Student: The target is a GatB/YqeY domain-containing protein from Colwelliaceae, and its site is a largely helical surface where methionines and a phenylalanine lie among acidic and basic side chains. How can a 91-residue minibinder cover the greasy parts while accommodating those charges?

The target sequence: MSLLIQLKDEMKVAMRAKDTIRLGVIRMAISSIDEVVRLQKSEATDEDILAVLTKMVKQRKESIKMFHEGGREELAEKEAAEIVALNFFMPQPLTAEEIQVLIGNAITNSGAASMADMGKVMAILKPVMQGKADMGAVSGQVRAGLQKL

The starting binder: SDLEEIKRLASPSKLKHFEALLEQYSPEMREEVKRVFAEGKRLRAEHDNPEDIRREYKKIRKKALKKYKPDKPEVFAIVRDVGLILGLGGQ

Co-folded model of the target and the binder:
């Protein structure tokens, strides 16, 4: 299911639930995506859509800081709720515990026994972790795990 | 007249969002939304190069931050949101 379809489906859900914050931010995301499509003259890929959502989150984090400094906590809370709504569509980062479990399973399931197997372990991990973890940090943790064998 | 211009420039989803944006704010802030939209429209009419338009709109954003931050920091969000509606603040 494409990310654009998920956005449109969740817009309908937010409409039925009368969730005005979620509806408003999803409509803004779709408006920005429509502009990307217009300028590039092709359909938006999931990568294009994620870039829009990432920018929107960054902009809202900047606004939250400004609203806190200005004593406008109610505005900061609205922006934070919009970030939660946007994050629903974005890859959720793996916790440190989840990363360790995945690393352990990849080492065991690959039959990795030494540092020579590093590439094999990383090839298993990359599809499930890409975009959800720092792969440089994961690489270091895999190395540490292989050294303990 | 500004609403009519918005209707000419916006997709149906952008129009609905702009109308919702206007309703979220006090009458004073609604005038600021309309003013920023009018400035963005003028930039699009006066410039052929999208990068020039983005650069000039960034100046509008910085000016609004400096002018309104002590009293009305929500204007920063207004300029951000209008830019997204007009395609001036996007990636």
């Amino acid at each position: 299911m494409s990310l654009l379809i998920q956005l449109k489906d969740e817009m309908k859900v937010a409409m039925r639930a009368k969730d005005t914050i979620r509806l408003g931010v999803i409509r803004m995301a779709i408006s920005s995506i429509d502009e990307v499509v217009r300028l590039q003259k092709s359909e938006a890929t999931d990568e294009d859509i994620l870039a829009v959502l990432t920018k929107m989150v960054k902009q809202r984090k900047e606004s939250i800081k400004m609203f806190h400094e200005g004593g406008r906590e109610e505005l900061a809370e609205k922006e934070a709720a919009e970030i939660v709504a946007l994050n629903f569509f974005m890859p959720q980062p793996l916790t440190a515990e989840e990363i360790q479990v995945l690393i352990g399973n990849a080492i065991t399931n690959s039959g990795a026994a030494s540092m020579a197997d590093m590439g094999k372990v990383m090839a298993i991990l990359k599809p499930v972790m890409q975009g959800k973890a720092d792969m440089g940090a994961v690489s270091g943790q895999v190395r540490a795990g292989l050294q303990k064998l | 007249s500004d609403l009519e211009e918005i209707k000419r420039l916006a997709s149906p989803s952008k129009l609905k969002h702009f109308e919702a944006l206007l309703e979220q704010y006090s009458p004073e802030m609604r005038e600021e939304v309309k003013r920023v939209f009018a400035e963005g429209k003028r930039l699009r009419a006066e410039h052929d190069n999208p990068e020039d338009i983005r650069r000039e709109y960034k100046k509008i954003r910085k000016k609004a931050l400096k002018k309104y931050k002590p009293d009305k920091p929500e204007v920063f969000a207004i300029v951000r949101d209008v830019g997204l509606i007009l395609g001036l603040g996007g990636q």

Tutor: We can compare binder mutants one at a time with the current lead, which at first is the starting design. All structures and outcomes here come from computation, and none is confirmed by experiment.

Student: Take Lys16Tyr/Pro73Val. Lys16 sits near the like charge of target Arg27, and Pro73 rests on target Phe67 and Arg72.

Tutor: Predicted binding is essentially unchanged, so the lead stays. Tyr16 packs against and hydrogen-bonds to target Arg27, and Val73 keeps proline's partners, but binder Lys69 loses its contact with target Met66. Small gains and losses may cancel.

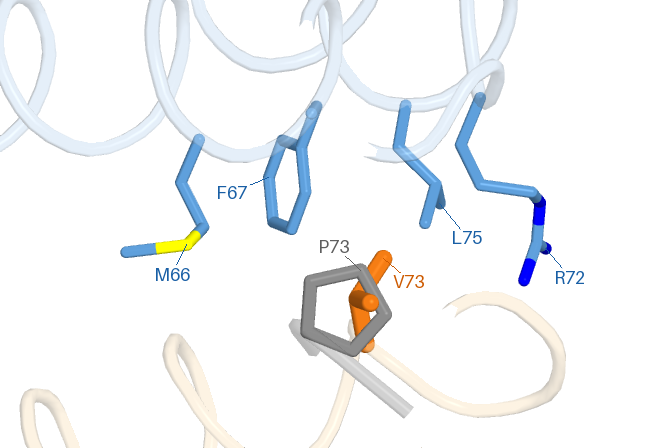
Pro73Val beside target Phe67 and Arg72, with the old side chain gray, the new one orange and target residues blue. Each close-up shows one of several predicted models, with close polar atoms joined by dashes; the description keeps to bonds found in a majority of the models.

Student: What about Asp81Ala? That aspartate, in the binder's fifth helix, touches target Met28 and forms a salt bridge with target Arg60.

Tutor: The mutant is predicted to bind worse, and it has no reliable placement on the target. Alanine lacks the carboxylate, which probably matters for balancing the charge of target Arg60.

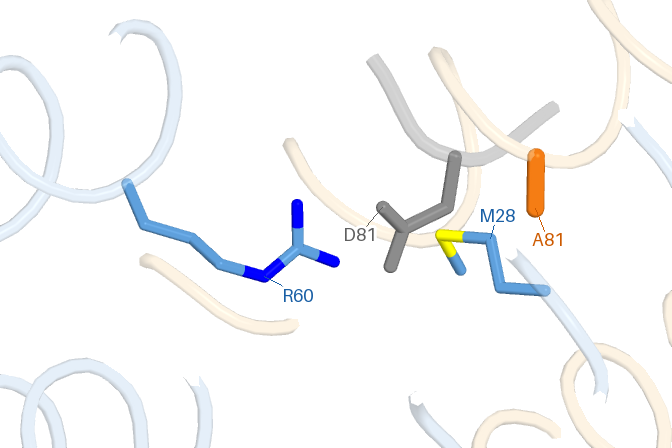
Asp81Ala in an overlay with target Met28 and Arg60.

Student: And Lys14Arg/Arg80Met? Lys14, in a loop, pairs with target Glu35. Arg80, in the fifth helix, lies along target Gln59 and the like-charged Arg60, hydrogen-bonds to target Ser63 and forms a salt bridge with target Glu79.

Tutor: This is a predicted loss, with the binding mode left uncertain. Methionine offers length without arginine's charge or hydrogen-bond donors, a plausible cost, though the substitution at 14 could contribute.

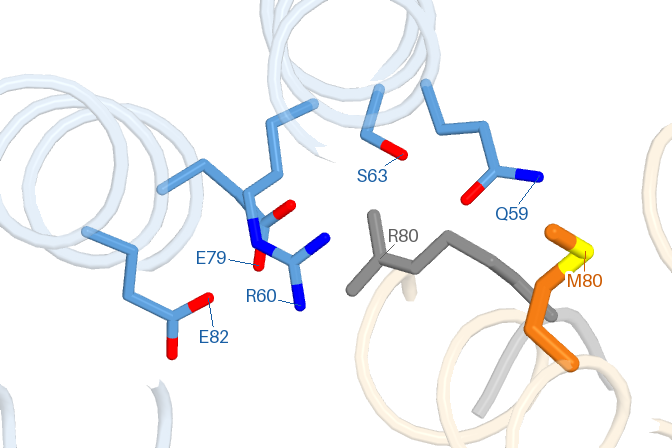
Arg80Met overlaid near target Gln59, Arg60, Ser63 and Glu79.

Student: His17Ile/Arg80Leu changes the same arginine, along with a second-helix histidine that only grazes target Arg27 and Met28.

Tutor: It underperforms in silico and yields no trustworthy complex. Leucine cannot supply the polar links to target Ser63 and Glu79, but its effect cannot be separated from that of Ile17.

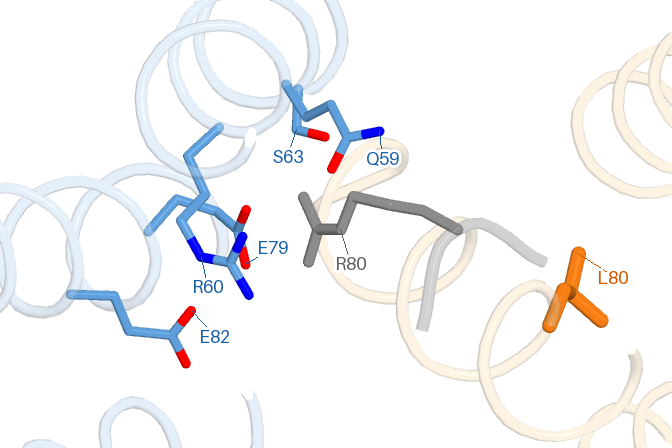
Arg80Leu superimposed among target Arg60, Ser63 and Glu79.

Student: How does Lys69Tyr/Arg80Glu fare? The loop lysine leans on target Met66 and pairs with target Glu69, while Arg80 has the like-charged target Arg60 close by.

Tutor: The pair is computed to be unfavorable, and its placement is unresolved. Glutamate might suit target Arg60, but would presumably repel target Glu79. Tyr69 also gives up a salt bridge.

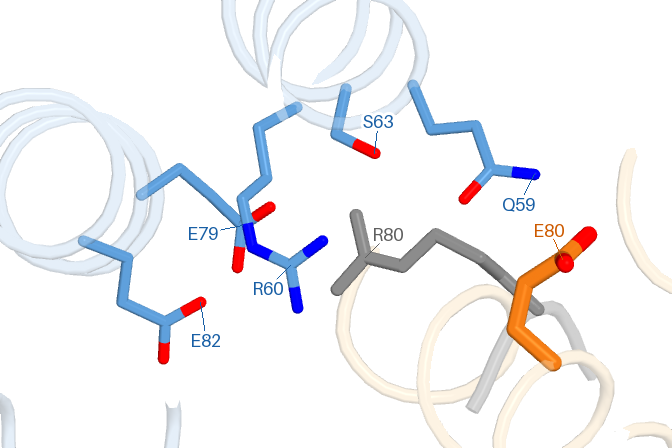
Arg80Glu in an overlay with target Arg60, Glu79 and Glu82.

Student: Consider Lys14Gln/Glu74Asp. Lys14 has its salt bridge to target Glu35, and Glu74, in the fifth helix, has one to target Arg72.

Tutor: These substitutions are predicted to diminish binding, with no dependable structure to inspect. Glutamine removes one charge and aspartate shortens the reach of another, so either pairing could suffer.

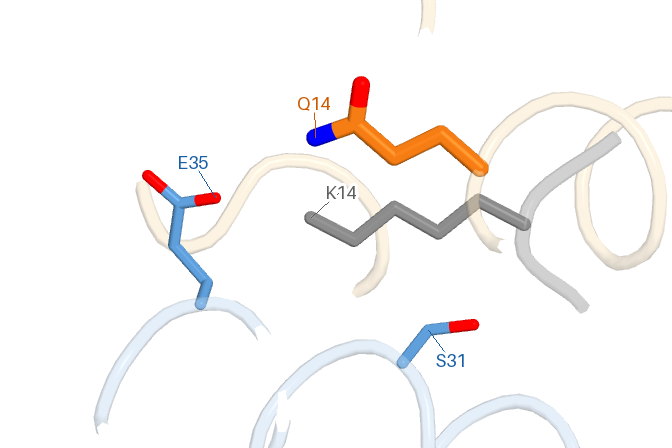
Lys14Gln overlaid beside target Ser31 and Glu35.

Student: What does Arg80Asn do alone, at the position linked to target Ser63 and Glu79?

Tutor: It is predicted to bind worse, again without a well-defined complex. This time the loss belongs to position 80 alone. Asparagine is polar but short and neutral, suggesting that the site calls for arginine's reach, its charge or both.

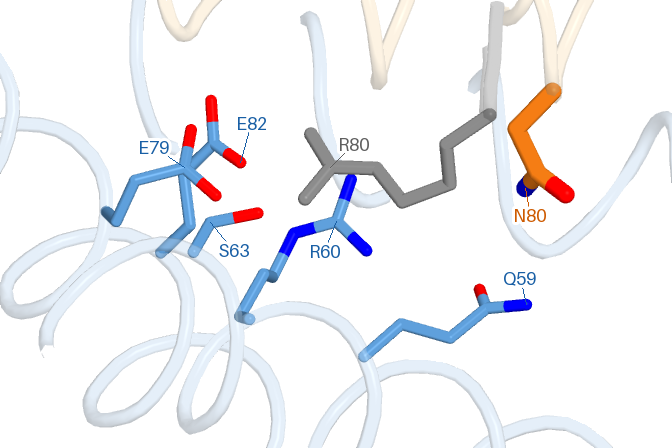
Arg80Asn superimposed near target Gln59, Arg60, Ser63 and Glu79.

Student: Then there is His17Tyr, replacing the histidine that skims target Arg27 and Met28.

Tutor: It is a predicted gain and becomes the current lead. Tyr17 packs against target Arg27 and Ser31, so the larger ring probably fills space that histidine leaves open. Binder Lys14 now lies against target Glu35 and hydrogen-bonds to the side chain and backbone of target Ser31. Binder Lys16 also no longer sits close to target Arg27, which may ease repulsion.

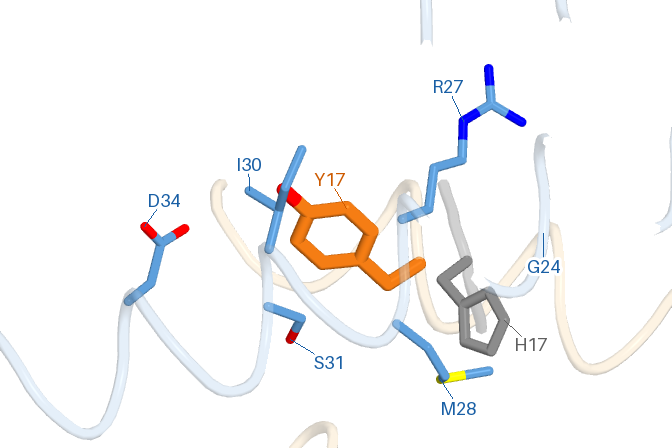
His17Tyr beside target Arg27, Met28, Ser31 and Asp34.

Student: On that background, what of Arg80Tyr/Asp81Glu? Between them, the old residues form salt bridges to target Glu79 and Arg60.

Tutor: The predicted loss is large, and the binder has no credible placement. Tyrosine cannot form arginine's salt bridge, and glutamate's extra carbon may misplace the acid. Either could disrupt this cluster of charges.

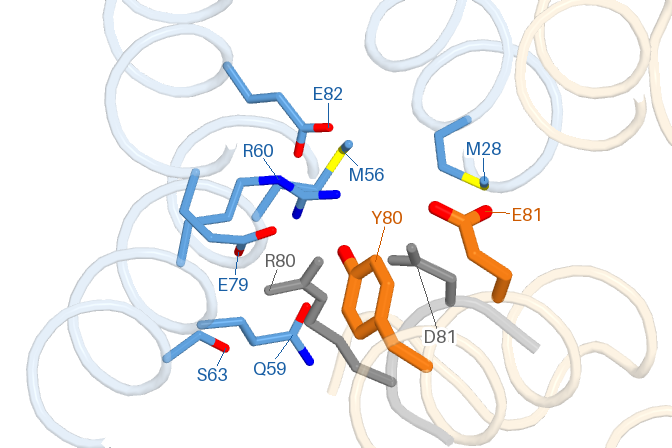
Arg80Tyr/Asp81Glu in an overlay with target Met28, Arg60, Ser63 and Glu79.

Student: Phe76Val/Ile85Lys alters two fifth-helix residues. Phe76 covers target Ser63 and Met66, while Ile85 touches target Met28 and has a backbone hydrogen bond with target Ser31.

Tutor: It is computed to be strongly unfavorable, leaving the arrangement in doubt. Valine offers less surface than phenylalanine, and lysine brings a charge toward a methionine, so both may spoil nonpolar contacts.

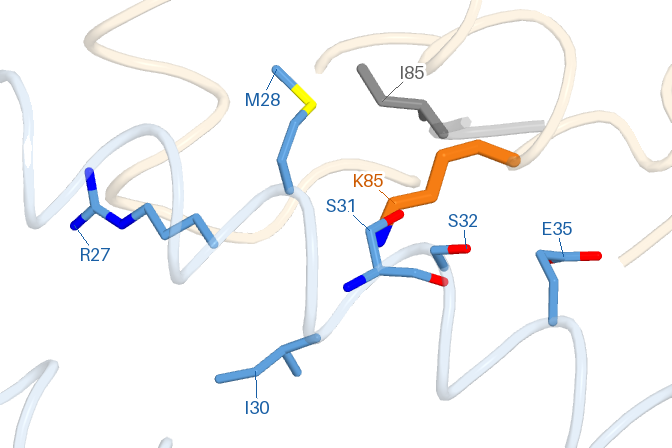
Ile85Lys overlaid near target Met28, Ser31 and Ser32.

Student: In the same helix, what about Ala77Ile/Leu84Asn? Ala77 scarcely reaches target Phe67 and Glu79, and Leu84 rests on target Met56.

Tutor: This mutant outperforms the current lead in silico and replaces it. Ile77 packs on target Phe67. Asn84 keeps the contact with target Met56, adds target Met28, and hydrogen-bonds to target Gln59 and Arg60. One substitution seems to fill a nonpolar gap and the other to satisfy polar neighbors, though their shares of the gain are unknown.

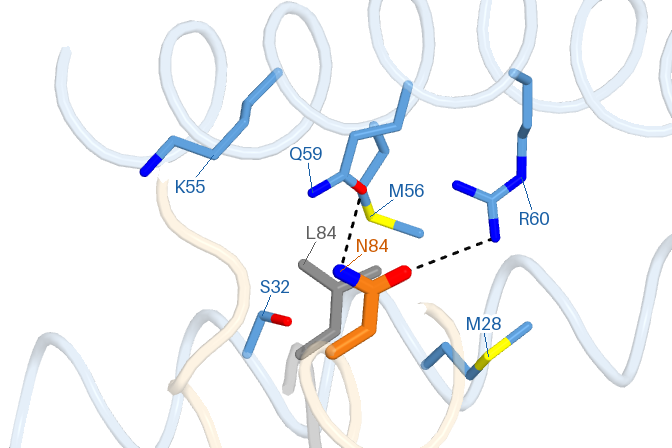
Leu84Asn among target Met28, Met56, Gln59 and Arg60.

Student: What happens with Pro50Ala/Pro73Ala? Pro50, in the fourth helix, touches target Leu39, and Pro73, in the fifth, touches target Phe67.

Tutor: It is predicted to bind far worse. Both alanines keep those partners, yet binder Tyr17 shifts from target Ser31 toward target Gly24 and Met28, and binder Lys14 loses its hydrogen bonds to that serine. The smaller, less constrained residues may change how the binder sits, but the local contacts do not explain so large a loss.

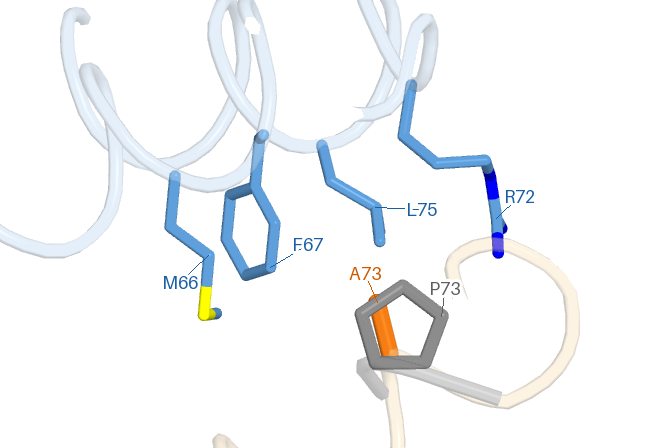
Pro73Ala near target Met66, Phe67, Arg72 and Leu75.

Student: And Ala20Glu/Arg44Lys? Ala20, in the second helix, just brushes target Arg27. Arg44, in the third, pairs with target Glu35 close to the like-charged target Arg38.

Tutor: The result is a large predicted loss, with no reliable complex. Glutamate might seem a natural partner for target Arg27, but it may not fit there, or lysine may fail to reproduce arginine's geometry at target Glu35.

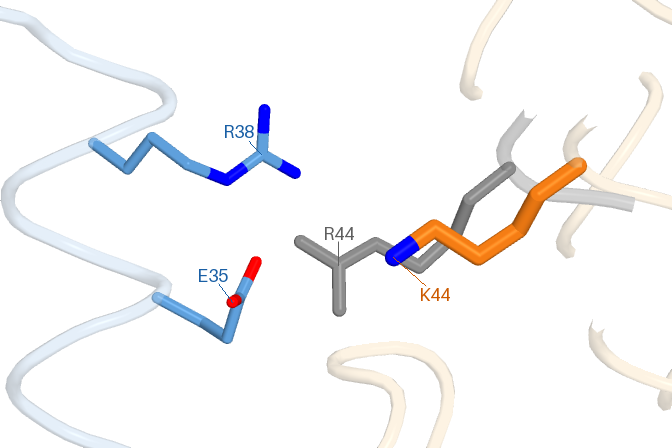
Arg44Lys beside target Glu35 and Arg38.

Student: Ala20Trp/Asn84Met changes that same alanine beside target Arg27, plus the asparagine hydrogen-bonded to target Gln59 and Arg60.

Tutor: It underperforms in silico. Trp20 reaches target Gly24 and Met84 packs on target Met28, Lys55 and Met56, but asparagine's hydrogen bonds are gone. Binder Lys14 and Tyr17 also lose their hold on target Ser31. The added packing, and a new hydrogen bond from binder Ser13 to target Asp34, apparently do not compensate.

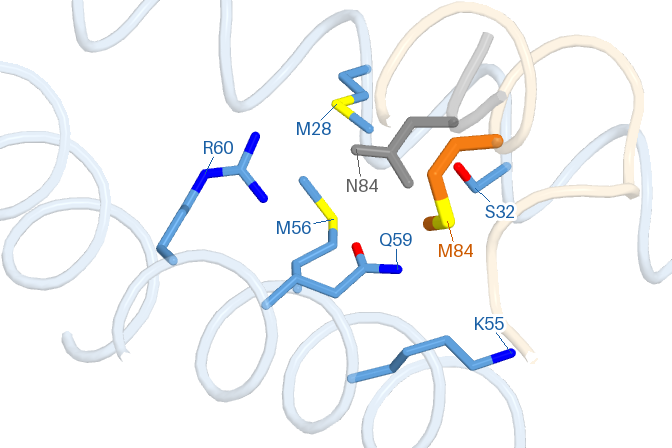
Asn84Met among target Met28, Lys55, Met56, Gln59 and Arg60.

Student: How about Phe76Val/Arg80Ile? Phe76 sits on target Met66, and Arg80 retains its links to target Ser63 and Glu79.

Tutor: This is predicted to diminish binding sharply, and the placement is uncertain. Both replacements branch next to the backbone, which helices tend to disfavor, and both probably fall short of the old contacts.

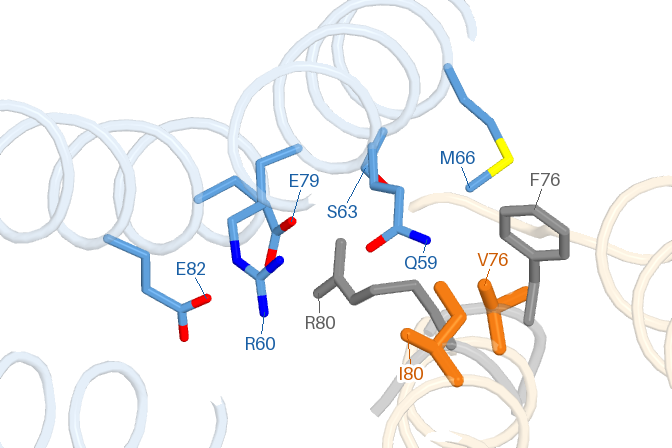
Phe76Val/Arg80Ile in an overlay with target Ser63, Met66 and Glu79.

Student: Arg44Tyr/Arg80Tyr replaces the arginines paired with target Glu35 and Glu79. What follows?

Tutor: It is computed to be highly unfavorable, and the binder adopts a different pose. Tyr44 has no consistent target partner, while Tyr80 lies against target Pro93, Leu94 and Lys132 and hydrogen-bonds to the backbone of target Gln92. Losing both salt bridges may remove what favors the original site.

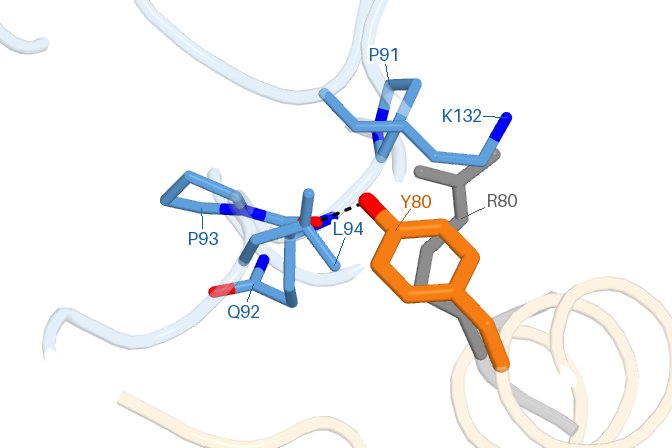
Arg80Tyr in an overlay with target Gln92, Pro93, Leu94 and Lys132.

Student: What about Ala64Leu, at a fourth-helix position with no persistent target contact?

Tutor: It is predicted to bind much worse. Leu64 makes no persistent contact either, but binder Asn84 loses its hydrogen bond to target Arg60. The extra bulk might disturb the binder's own packing, although the contacts alone do not account for the size of the effect.

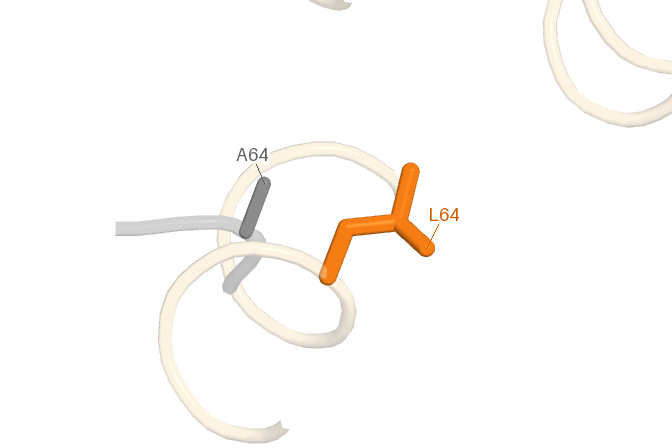
Ala64Leu, with no target residue near enough to be drawn.

Student: And Ser11Leu/Ser13Asp, at two loop positions with no persistent target contact?

Tutor: The pair is predicted to boost binding greatly and becomes the current lead. The contacts offer no explanation: Leu11 has no regular target partner, and Asp13 sits near the like charge of target Glu35. The substitutions might stabilize the loop carrying binder Lys14, but that is conjecture, and neither can be credited alone.

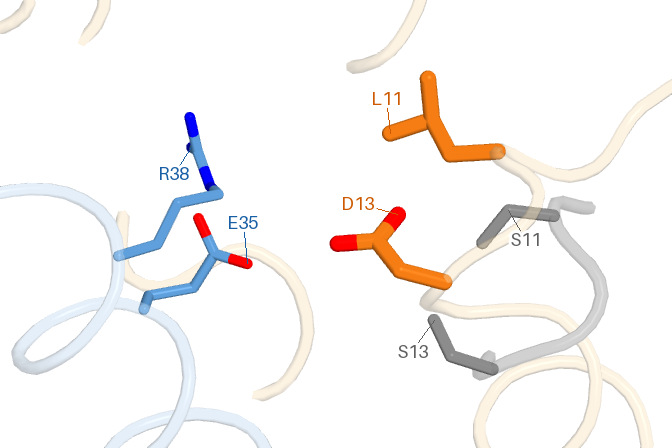
Ser11Leu/Ser13Asp with target Glu35 and Arg38.

Student: What does Pro73Phe do? In the current lead, that proline rests on target Arg72 and Leu75.

Tutor: It brings a predicted loss. Phe73 keeps those partners and adds target Met66, Phe67 and Gly70, while binder Glu74 gains a salt bridge to target Arg72. However, binder Tyr68 loses its packing on target Met66 and Phe67. The large ring probably displaces a useful neighbor, which fits the more compact valine being tolerated alongside Lys16Tyr.

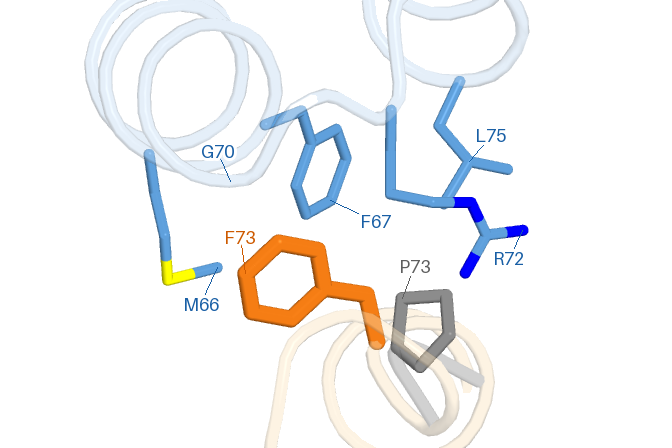
Pro73Phe among target Met66, Phe67, Gly70, Arg72 and Leu75.

Student: Which design comes out best overall?

Tutor: The one carrying Ser11Leu/Ser13Asp/His17Tyr/Ala77Ile/Leu84Asn. It is predicted to bind far better than the start, and its modelled interface is well defined.

Its sequence: SDLEEIKRLALPDKLKYFEALLEQYSPEMREEVKRVFAEGKRLRAEHDNPEDIRREYKKIRKKALKKYKPDKPEVFIIVRDVGNILGLGGQ

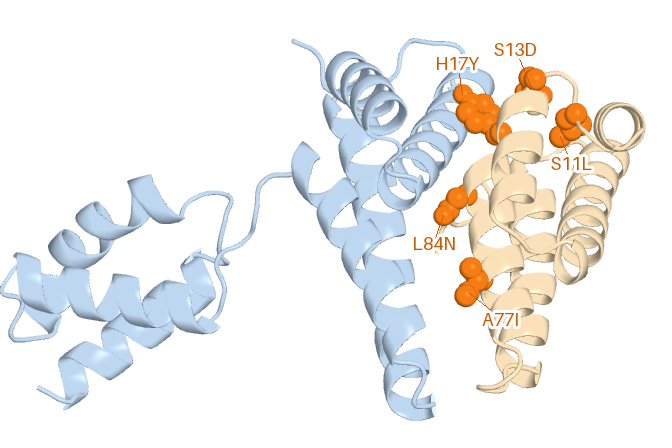
The final complex, with the target pale blue, the binder pale orange and side chains that differ from the start as orange spheres.

Student: So what does this target want from a binder?

Tutor: The predictions favor a fifth helix that matches a mixed surface. At its center, binder Arg80 reaches target Ser63 and Glu79, and binder Asp81 pairs with target Arg60; each has a single substitution supporting its importance. Binder Asn84 adds a small polar group for target Gln59 and Arg60. Around them, binder Phe76, Ile77 and Ile85 supply nonpolar cover for target Met66, Phe67 and Met28, respectively, though that evidence comes from paired substitutions.

Elsewhere, the predictions favor tyrosine at binder position 17 against target Arg27 and Ser31, with binder Lys14 and Arg44 presenting positive charges to target Glu35. They also favor binder Leu11 and Asp13 together, for unclear reasons, and keeping binder Pro50 and Pro73, with room for binder Tyr68 on target Met66 and Phe67.

They disfavor trading the central charges and hydrogen bonds for nonpolar bulk, enlarging binder Ala64, and putting a large ring at binder position 73. Both mutants that enlarge binder Ala20 also fare worse in silico, so keeping it small is the cautious choice.